# Mutating an antibody Fv against a Flavipsychrobacter sorting-domain protein

The starting design was an antibody Fv set against the strands and neighbouring loops of a secretion system C-terminal sorting domain-containing protein from Flavipsychrobacter stenotrophus. The structures and binding effects described here, however plausible, were computed and never measured.

Target: MNDVTIIPNPAHNIISVQVTNSNTNGTVELINTIGQLVGKQAISSGTTSMDISALPTGLYIAVVHVNGAMVVKKVQKL

Starting Fv: VH: DVQLKQSGPGLVQPSQSLSITCTVSGFSLTDSLIHWVRQSPGKGLEWLGVIWTDGKAHYNAAFISRLTISKDNSKSQVFFKMNSLQANDTGIYYCGREDQDSDSYYWGQGTSVTVSS VL: DIQMTQTTSSLSASLGDRVTISCRASQDVYKLLNWYQQKPDGTVKLLIYYASSLQSGVPSRFSGSGSGTDYSLTISNLEQEDIATYFCQQDFLIPYTFGGGTKLEIK

In silico complex, binder last:
């Protein structure tokens, strides 16, 4: 399984999606607590920044697809 | 040791307010989320809301008009206040700690609340 | 709201048995599913998070499995201290919701 880290958490404006042990590309999708897709971005090995400054304060779920696997992380937007 | 100790009234009259203080030890409220859950005979376990590390609260929509959750980090206390209690609010109310990285959850002992005249 | 269903409300088993408790969600919860133990004295403890991850300090005879809408908790080698009610709970979407519970008795 790939190690996925999302920092900072909590976050104000920017989150970094860090993927280790990966040599392929993937995606991150951000979903609000009622299940609506509110962001989507391609990721590559290493670190990808995602601008969340336009999102309301609240809890979000990051769904990361990499190498055919799915990793889900909770993200707090300040 | 992680502990959550709840104070509570036990008996509340209809239309009155319920106030519960959850006093925590063994961790900092700046590092943990505190959830509130109740258990009632008619509805089982219901999630009521959460207060985040920064002090913002999020509520179950069914309770948002009458529930306030707040905290004082320096006193290690989380405050639960619910207004306009009725008989169907009778139950056991719990506070619970979630570590921000989700590797531990601890619940308080529960506060038994009976709403009767 | 996501409905969580535990169709078995009570279960009776013998010491040393293996028991499985099922939980079904009304929609995919992406393994954001927890299992809790409530002892008869009212004490509540997390057993399993993220469908299959064992909480620190929980005996290895507890295990969780499942994905999508169907999840289960398995208790191997049942012990007297396992007399409790077991709840599943989704923490995917607010409001977080619980199953109705499965009461386990040992005979």
């Amino acid at each position: 399984m790939n190690d996925v880290t999302i920092i900072p958490n909590p976050a104000h404006n920017i989150i970094s999606v860090q993927v280790t042990n990966s040599n392929t590309n993937g995606t991150v999708e951000l979903i609000n607590t009622i299940g609506q897709l509110v962001g989507k971005q391609a990721i590559s090995s290493g670190t990808t920044s995602m601008d969340i400054s336009a999102l309301p304060t609240g809890l979000y779920i990051a769904v990361v697809h990499v190498n055919g696997a799915m990793v889900v992380k909770k993200v707090q937007k300040l | 040791d992680v502990q959550l100790k709840q104070s509570g009234p036990g008996l509340v009259q209809p239309s009155q307010s319920l106030s519960i203080t959850c006093t925590v030890s063994g961790f900092s409220l700046t590092d943990s989320l505190i959830h509130w859950v109740r258990q009632s005979p008619g509805k089982g376990l219901e999630w009521l809301g959460v207060i985040w590390t920064d002090g913002k609260a999020h509520y179950n929509a069914a309770f948002i008009s009458r529930l306030t959750i707040s905290k004082d980090n320096s006193k290690s206390q989380v405050f639960f206040k619910m207004n306009s209690l009725q008989a169907n609010d009778t139950g056991i109310y719990y506070c619970g700690r979630e570590d921000q990285d989700s590797d531990s959850y601890y619940w308080g002992q529960g506060t038994s609340v009976t709403v009767s005249s | 709201d996501i409905q969580m269903t535990q169709t078995t409300s009570s279960l009776s088993a013998s010491l040393g048995d293996r028991v499985t408790i099922s939980c079904r969600a009304s929609q995919d919860v992406y393994k954001l599913l927890n299992w809790y133990q409530q002892k008869p004295d009212g004490t509540v403890k997390l057993l399993i998070y993220y469908a299959s991850s064992l909480q620190s300090g929980v005996p290895s005879r507890f295990s969780g499995s499942g994905s999508g809408t169907d999840y289960s908790l398995t208790i191997s080698n049942l012990e007297q201290e396992d007399i409790a009610t077991y709840f599943c709970q989704q923490d995917f979407l607010i409001p977080y919701t619980f199953g109705g519970g499965t009461k386990l008795e040992i005979k």

Numbering runs sequentially along each chain, without an antibody scheme. Light-chain Y30, L32 and F92 covered a hydrophobic patch formed by target I61, M70 and V72. Light-chain L93 and I94 lay along the target's T33–G35 loop, and light-chain D91 formed a salt bridge with target K74. Heavy-chain W52 rested on target L59 and Q76.

## Light-chain L32Y + I94L

The L32Y + I94L mutant was a poorer predicted binder than the starting design, which remained the baseline. L32 had sat on target I61 and V72, and I94 on target T33. The mutant could not be placed reliably, leaving its contacts unknown.

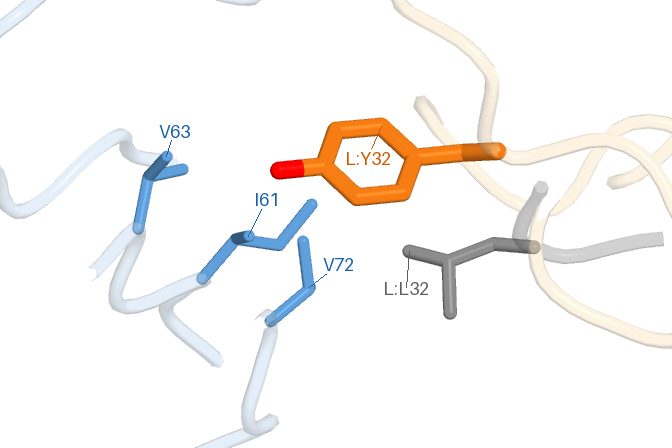
Light-chain L32Y near target I61, V63 and V72, with the old side chain gray, the new one orange and target residues blue. Each close-up shows one of several predicted models, with close polar atoms joined by dashes; the description keeps to bonds found in a majority of the models.

## Light-chain L32F + Y96A

L32F + Y96A was predicted to be deleterious. It put a ring where leucine had met target I61 and V72, and removed one that grazed target L59 and K74. No dependable pose emerged to show which mattered.

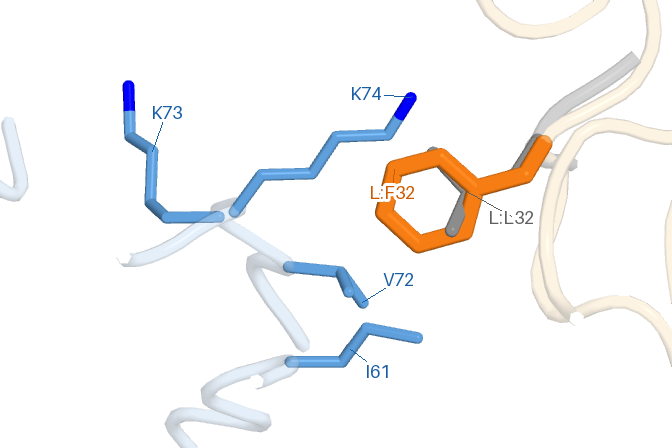
Light-chain L32F beside target I61, V72, K73 and K74.

## Heavy-chain Q100V + light-chain D91W

With Q100V + D91W, the modelled interface deteriorated. Q100 had only brushed the target, whereas D91 paired with target K74. Tryptophan cannot make that salt bridge, a plausible cost, but the pose was uncertain.

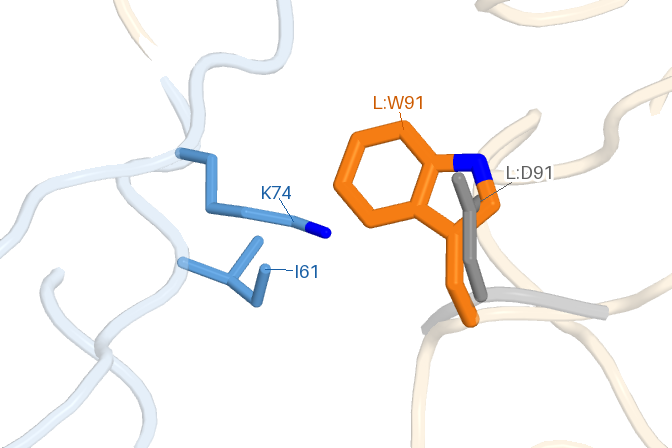
Light-chain D91W with target I61 and K74.

## Light-chain Y30Q + D91E

Y30Q + D91E gave a poorer predicted binder. The negative charge at 91 survived, while the ring that had lain on target M70 was gone. Without a trustworthy pose, the cause remained open.

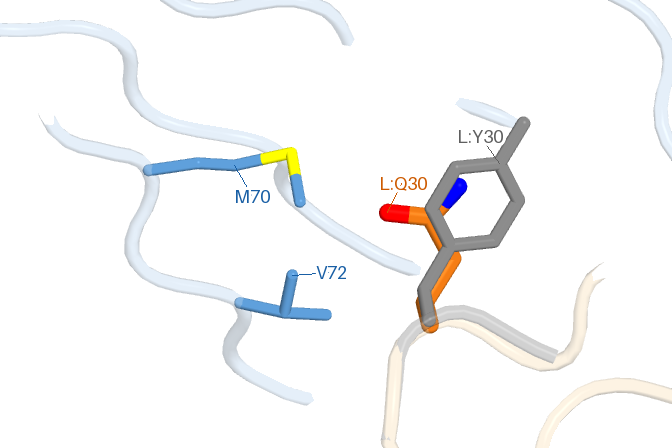
Light-chain Y30Q, overlaid on the baseline's pose, near target M70 and V72.

## Heavy-chain T53A + light-chain D91E

T53A + D91E was predicted to be neutral and was not kept. Alanine, like threonine, scarcely reached target Q76. Glutamate retained the salt bridge to target K74 but lost the packing and backbone hydrogen bond, suggesting that charge mattered more than exact fit.

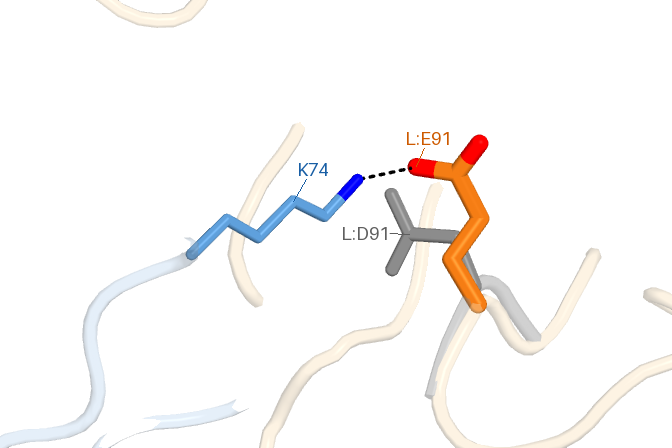
Light-chain D91E next to target K74.

## Heavy-chain W52D

W52D produced a far better predicted binder and became the baseline. Tryptophan in CDR-H2 had covered target L59 and Q76, while aspartate packed only against Q76. However, heavy-chain L33 now reached target L59, and heavy-chain H58 met target G58 and L59. Removing the bulky indole probably let these neighbours settle closer, outweighing a lost backbone hydrogen bond between light-chain D91 and target K74.

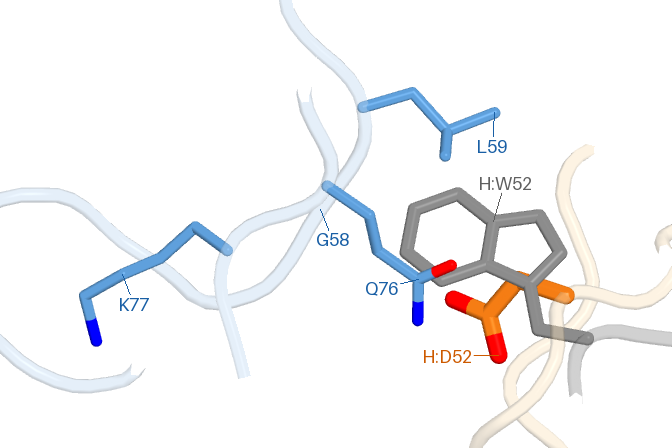
Heavy-chain W52D among target G58, L59, Q76 and K77.

## Heavy-chain V50A + light-chain Y96F

The modelled interface deteriorated with V50A + Y96F. Both positions lost their faint contacts around target L59, and heavy-chain H58 came off target G58. These peripheral residues may have supported the packing nearby.

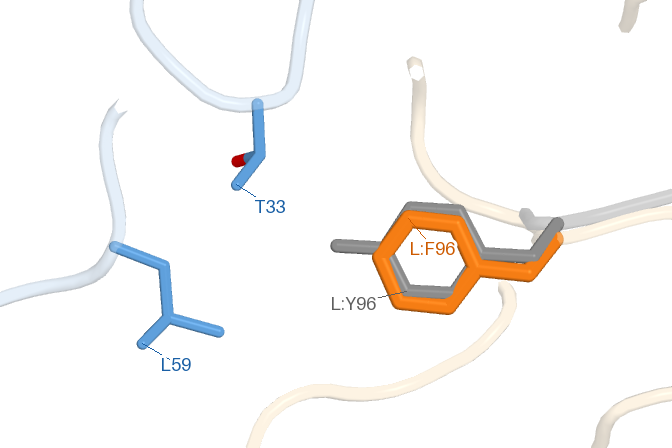
Light-chain Y96F near target T33 and L59.

## Heavy-chain T53R

T53R was predicted to be beneficial and joined W52D in the baseline. Threonine had by now been hydrogen bonding to target Q76. Arginine kept a bond there, added a backbone one, packed against target N9 and P10, and hydrogen bonded to N9. Its reach seemed to suit this polar edge. Heavy-chain D52 also gained a bond to target Q76, although the light chain lost contacts with target V72 and T33.

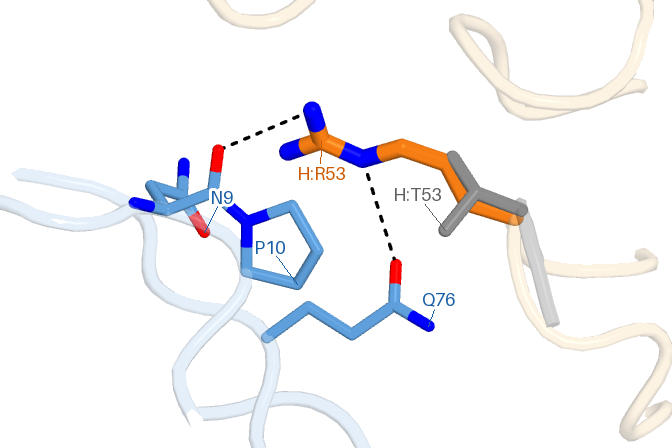
Heavy-chain T53R with target N9, P10 and Q76.

## Light-chain L93F

The L93F mutant was a poorer predicted binder. Phenylalanine lay on target I34 and G35 just as leucine had, and light-chain Y50 gained a hydrogen bond to the backbone of target M70. These contacts did not explain the decline.

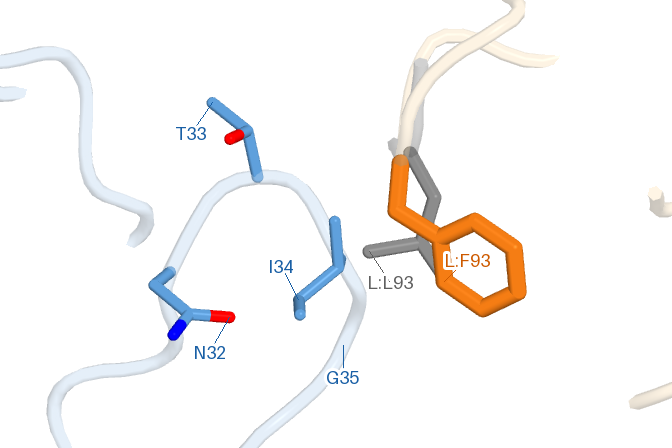
Light-chain L93F along target N32, T33, I34 and G35.

## Heavy-chain D52Y

D52Y was predicted to be strongly deleterious. Tyrosine covered target L59 and Q76 like the original tryptophan, giving up aspartate's hydrogen bond to Q76. Despite some gains elsewhere, heavy-chain R53 lost bonds to target N9 and Q76, and heavy-chain K56 lost one to the backbone of target T57. A large ring here apparently disturbed the surrounding loop.

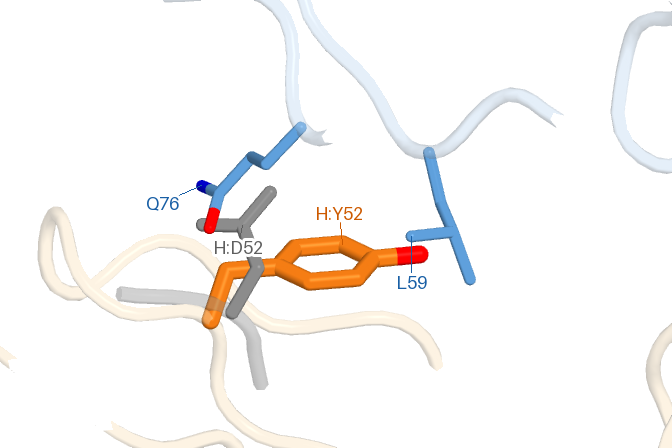
Heavy-chain D52Y beside target L59 and Q76.

## Light-chain I94D

With I94D, the modelled interface deteriorated sharply. The main-chain hydrogen bond to target T33 persisted, but packing against that threonine disappeared. A likely cost was partly desolvating a carboxylate that had no positive partner.

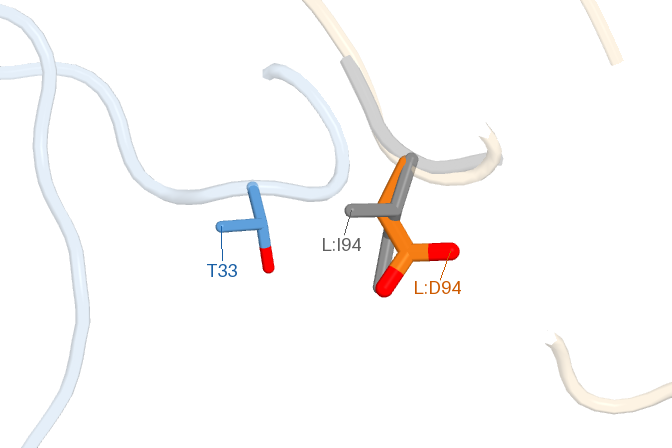
Light-chain I94D next to target T33.

## Light-chain I94N

I94N was predicted to be neutral, and isoleucine stayed. Asparagine likewise kept the main-chain bond to target T33 and lost the packing, while light-chain Y50 gained a bond to the backbone of target V72. Since asparagine and aspartate are similar in size, charge was the likelier problem with I94D.

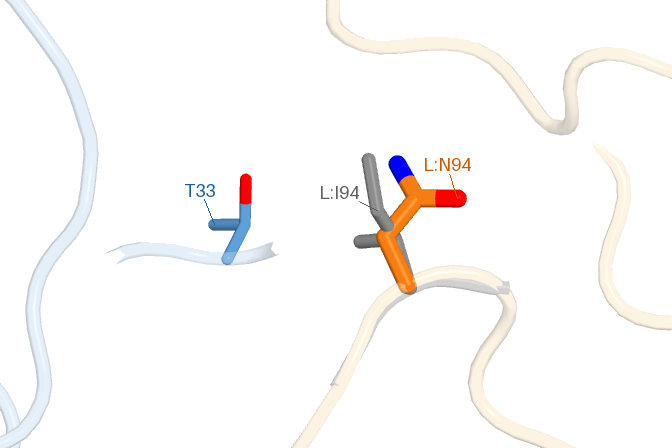
Light-chain I94N next to target T33.

## Heavy-chain D54S + light-chain L93I

The modelled interface improved with D54S + L93I, and both entered the baseline. Serine only skimmed target L78, where aspartate had packed. Isoleucine shifted the contact at 93 from target I34 and G35 to T33 and I34, perhaps because its branching fitted that loop better. Heavy-chain D52 gained packing on target L59, while heavy-chain R53 lost its side-chain bonds to target N9 and Q76. Neither mutation could be credited alone.

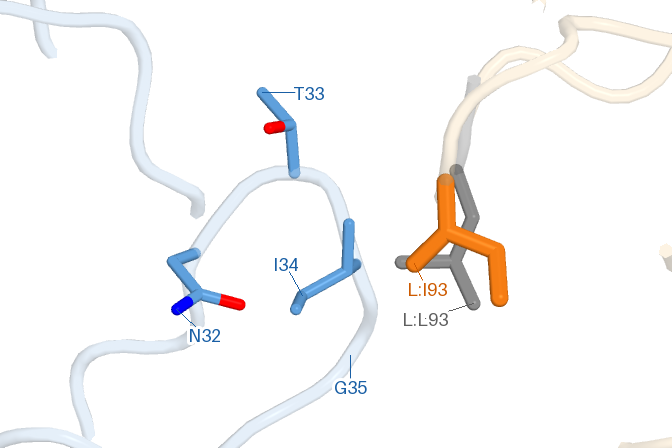
Light-chain L93I along target N32, T33, I34 and G35.

## Light-chain Y96H

Y96H left predicted binding essentially unchanged and was not adopted. Tyrosine had grazed target T33 and L59, and histidine made no lasting contact, so those touches probably contributed little.

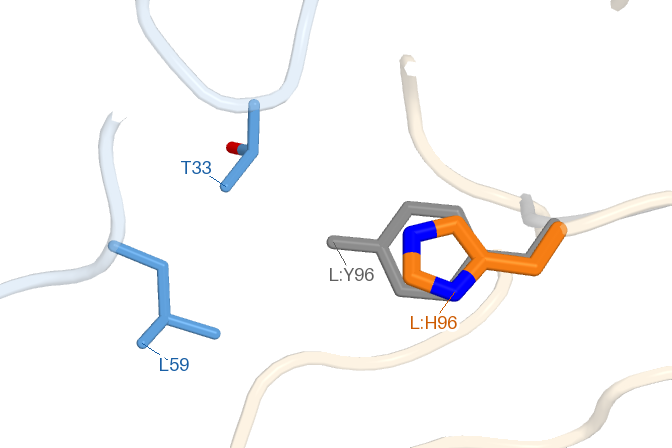
Light-chain Y96H near target T33 and L59.

## Heavy-chain H58Y + light-chain F92W

H58Y + F92W made a poorer predicted binder. Tyrosine traded target G58 for T33 and hydrogen bonded to the backbone of target L59. Tryptophan kept target I31 and I61 and added V63. Yet heavy-chain R53 lost its backbone hydrogen bond to target Q76, hinting that the added bulk displaced CDR-H2.

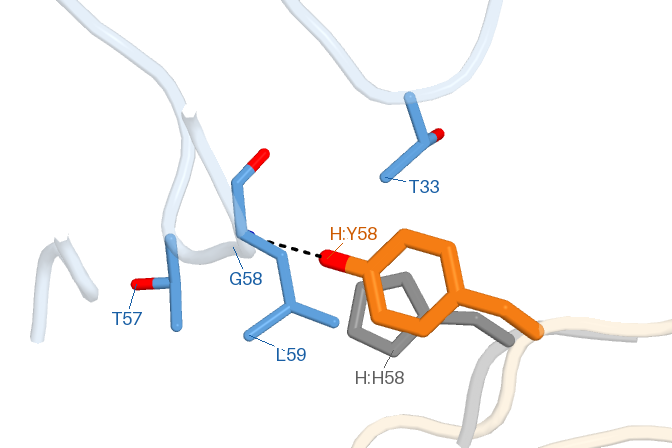
Heavy-chain H58Y among target T33, T57, G58 and L59.

## Heavy-chain S54G

S54G was predicted to be neutral, so serine remained. Both residues made only glancing contact with target Q76 and L78, suggesting that the serine side chain did little.

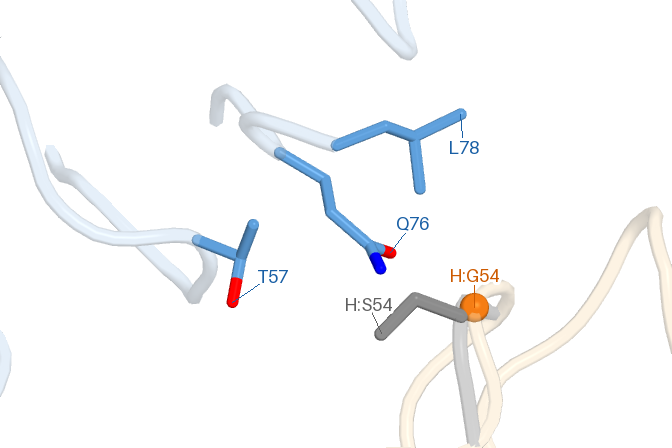
Heavy-chain S54G near target T57, Q76 and L78.

## Heavy-chain L33W

The L33W mutant was a far poorer predicted binder. Tryptophan in CDR-H1 kept leucine's contact with target L59 and made its own hydrogen bond to target Q76. Heavy-chain D52 and R53 both lost their bonds to that glutamine, so the indole seemed to compete with a better arrangement.

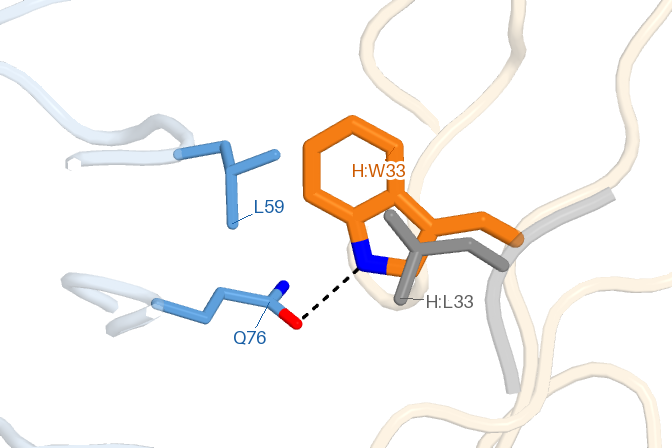
Heavy-chain L33W beside target L59 and Q76.

## Heavy-chain H58Y + light-chain D91R

H58Y + D91R was predicted to be severely deleterious. Tyrosine again bonded to the backbone of target L59, and heavy-chain R53 again lost its backbone bond to target Q76. Arginine abolished the salt bridge from 91 to target K74, which paired with heavy-chain D103 but lost heavy-chain Y105. Charge repulsion plausibly contributed, though the mutations were not separated.

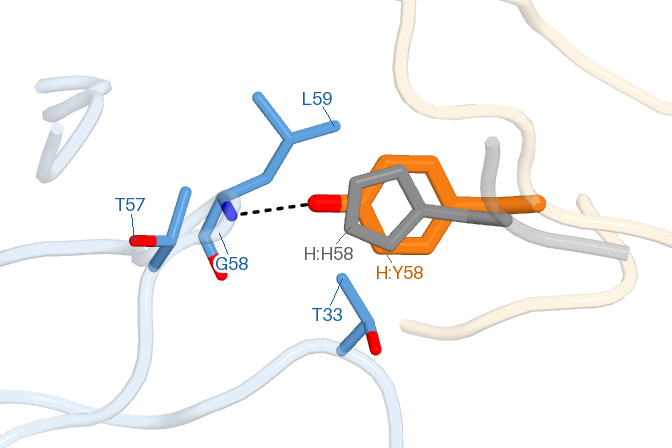
Heavy-chain H58Y with target T33, T57, G58 and L59.

## The final design and what the target favors

The best design carried heavy-chain W52D + T53R + D54S and light-chain L93I. It was a far better predicted binder than the start, with a confidently modelled interface.

Final Fv: VH: DVQLKQSGPGLVQPSQSLSITCTVSGFSLTDSLIHWVRQSPGKGLEWLGVIDRSGKAHYNAAFISRLTISKDNSKSQVFFKMNSLQANDTGIYYCGREDQDSDSYYWGQGTSVTVSS VL: DIQMTQTTSSLSASLGDRVTISCRASQDVYKLLNWYQQKPDGTVKLLIYYASSLQSGVPSRFSGSGSGTDYSLTISNLEQEDIATYFCQQDFIIPYTFGGGTKLEIK

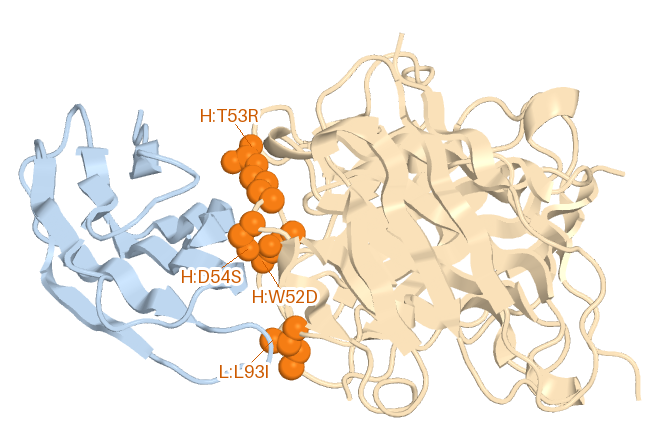
The final complex, with the target pale blue, the binder pale orange and the side chains changed from the start as orange spheres.

Around target L59 and Q76, the predictions favored a compact, hydrogen-bonding heavy-chain surface. The clearest gains came from a small polar aspartate at 52 and a long arginine at 53, flanked by leucine at 33 and histidine at 58. Serine or glycine sufficed at 54.

Target K74 appeared to want an acid at light-chain 91, supported by heavy-chain E98 and Y105. Light-chain Y30, L32, Y50 and F92 supplied hydrophobic cover for the target's strands, while aliphatic residues at light-chain 93 and 94 lined the loop at target T33, with neutral asparagine tolerated at 94.

The predictions disfavored large aromatics at heavy-chain 33 and 52, phenylalanine at light-chain 93, negative charge at light-chain 94 and, on evidence from paired mutations only, losing the acid at light-chain 91. An added contact was generally a poor trade when extra bulk cost neighbouring residues their hydrogen bonds to target Q76.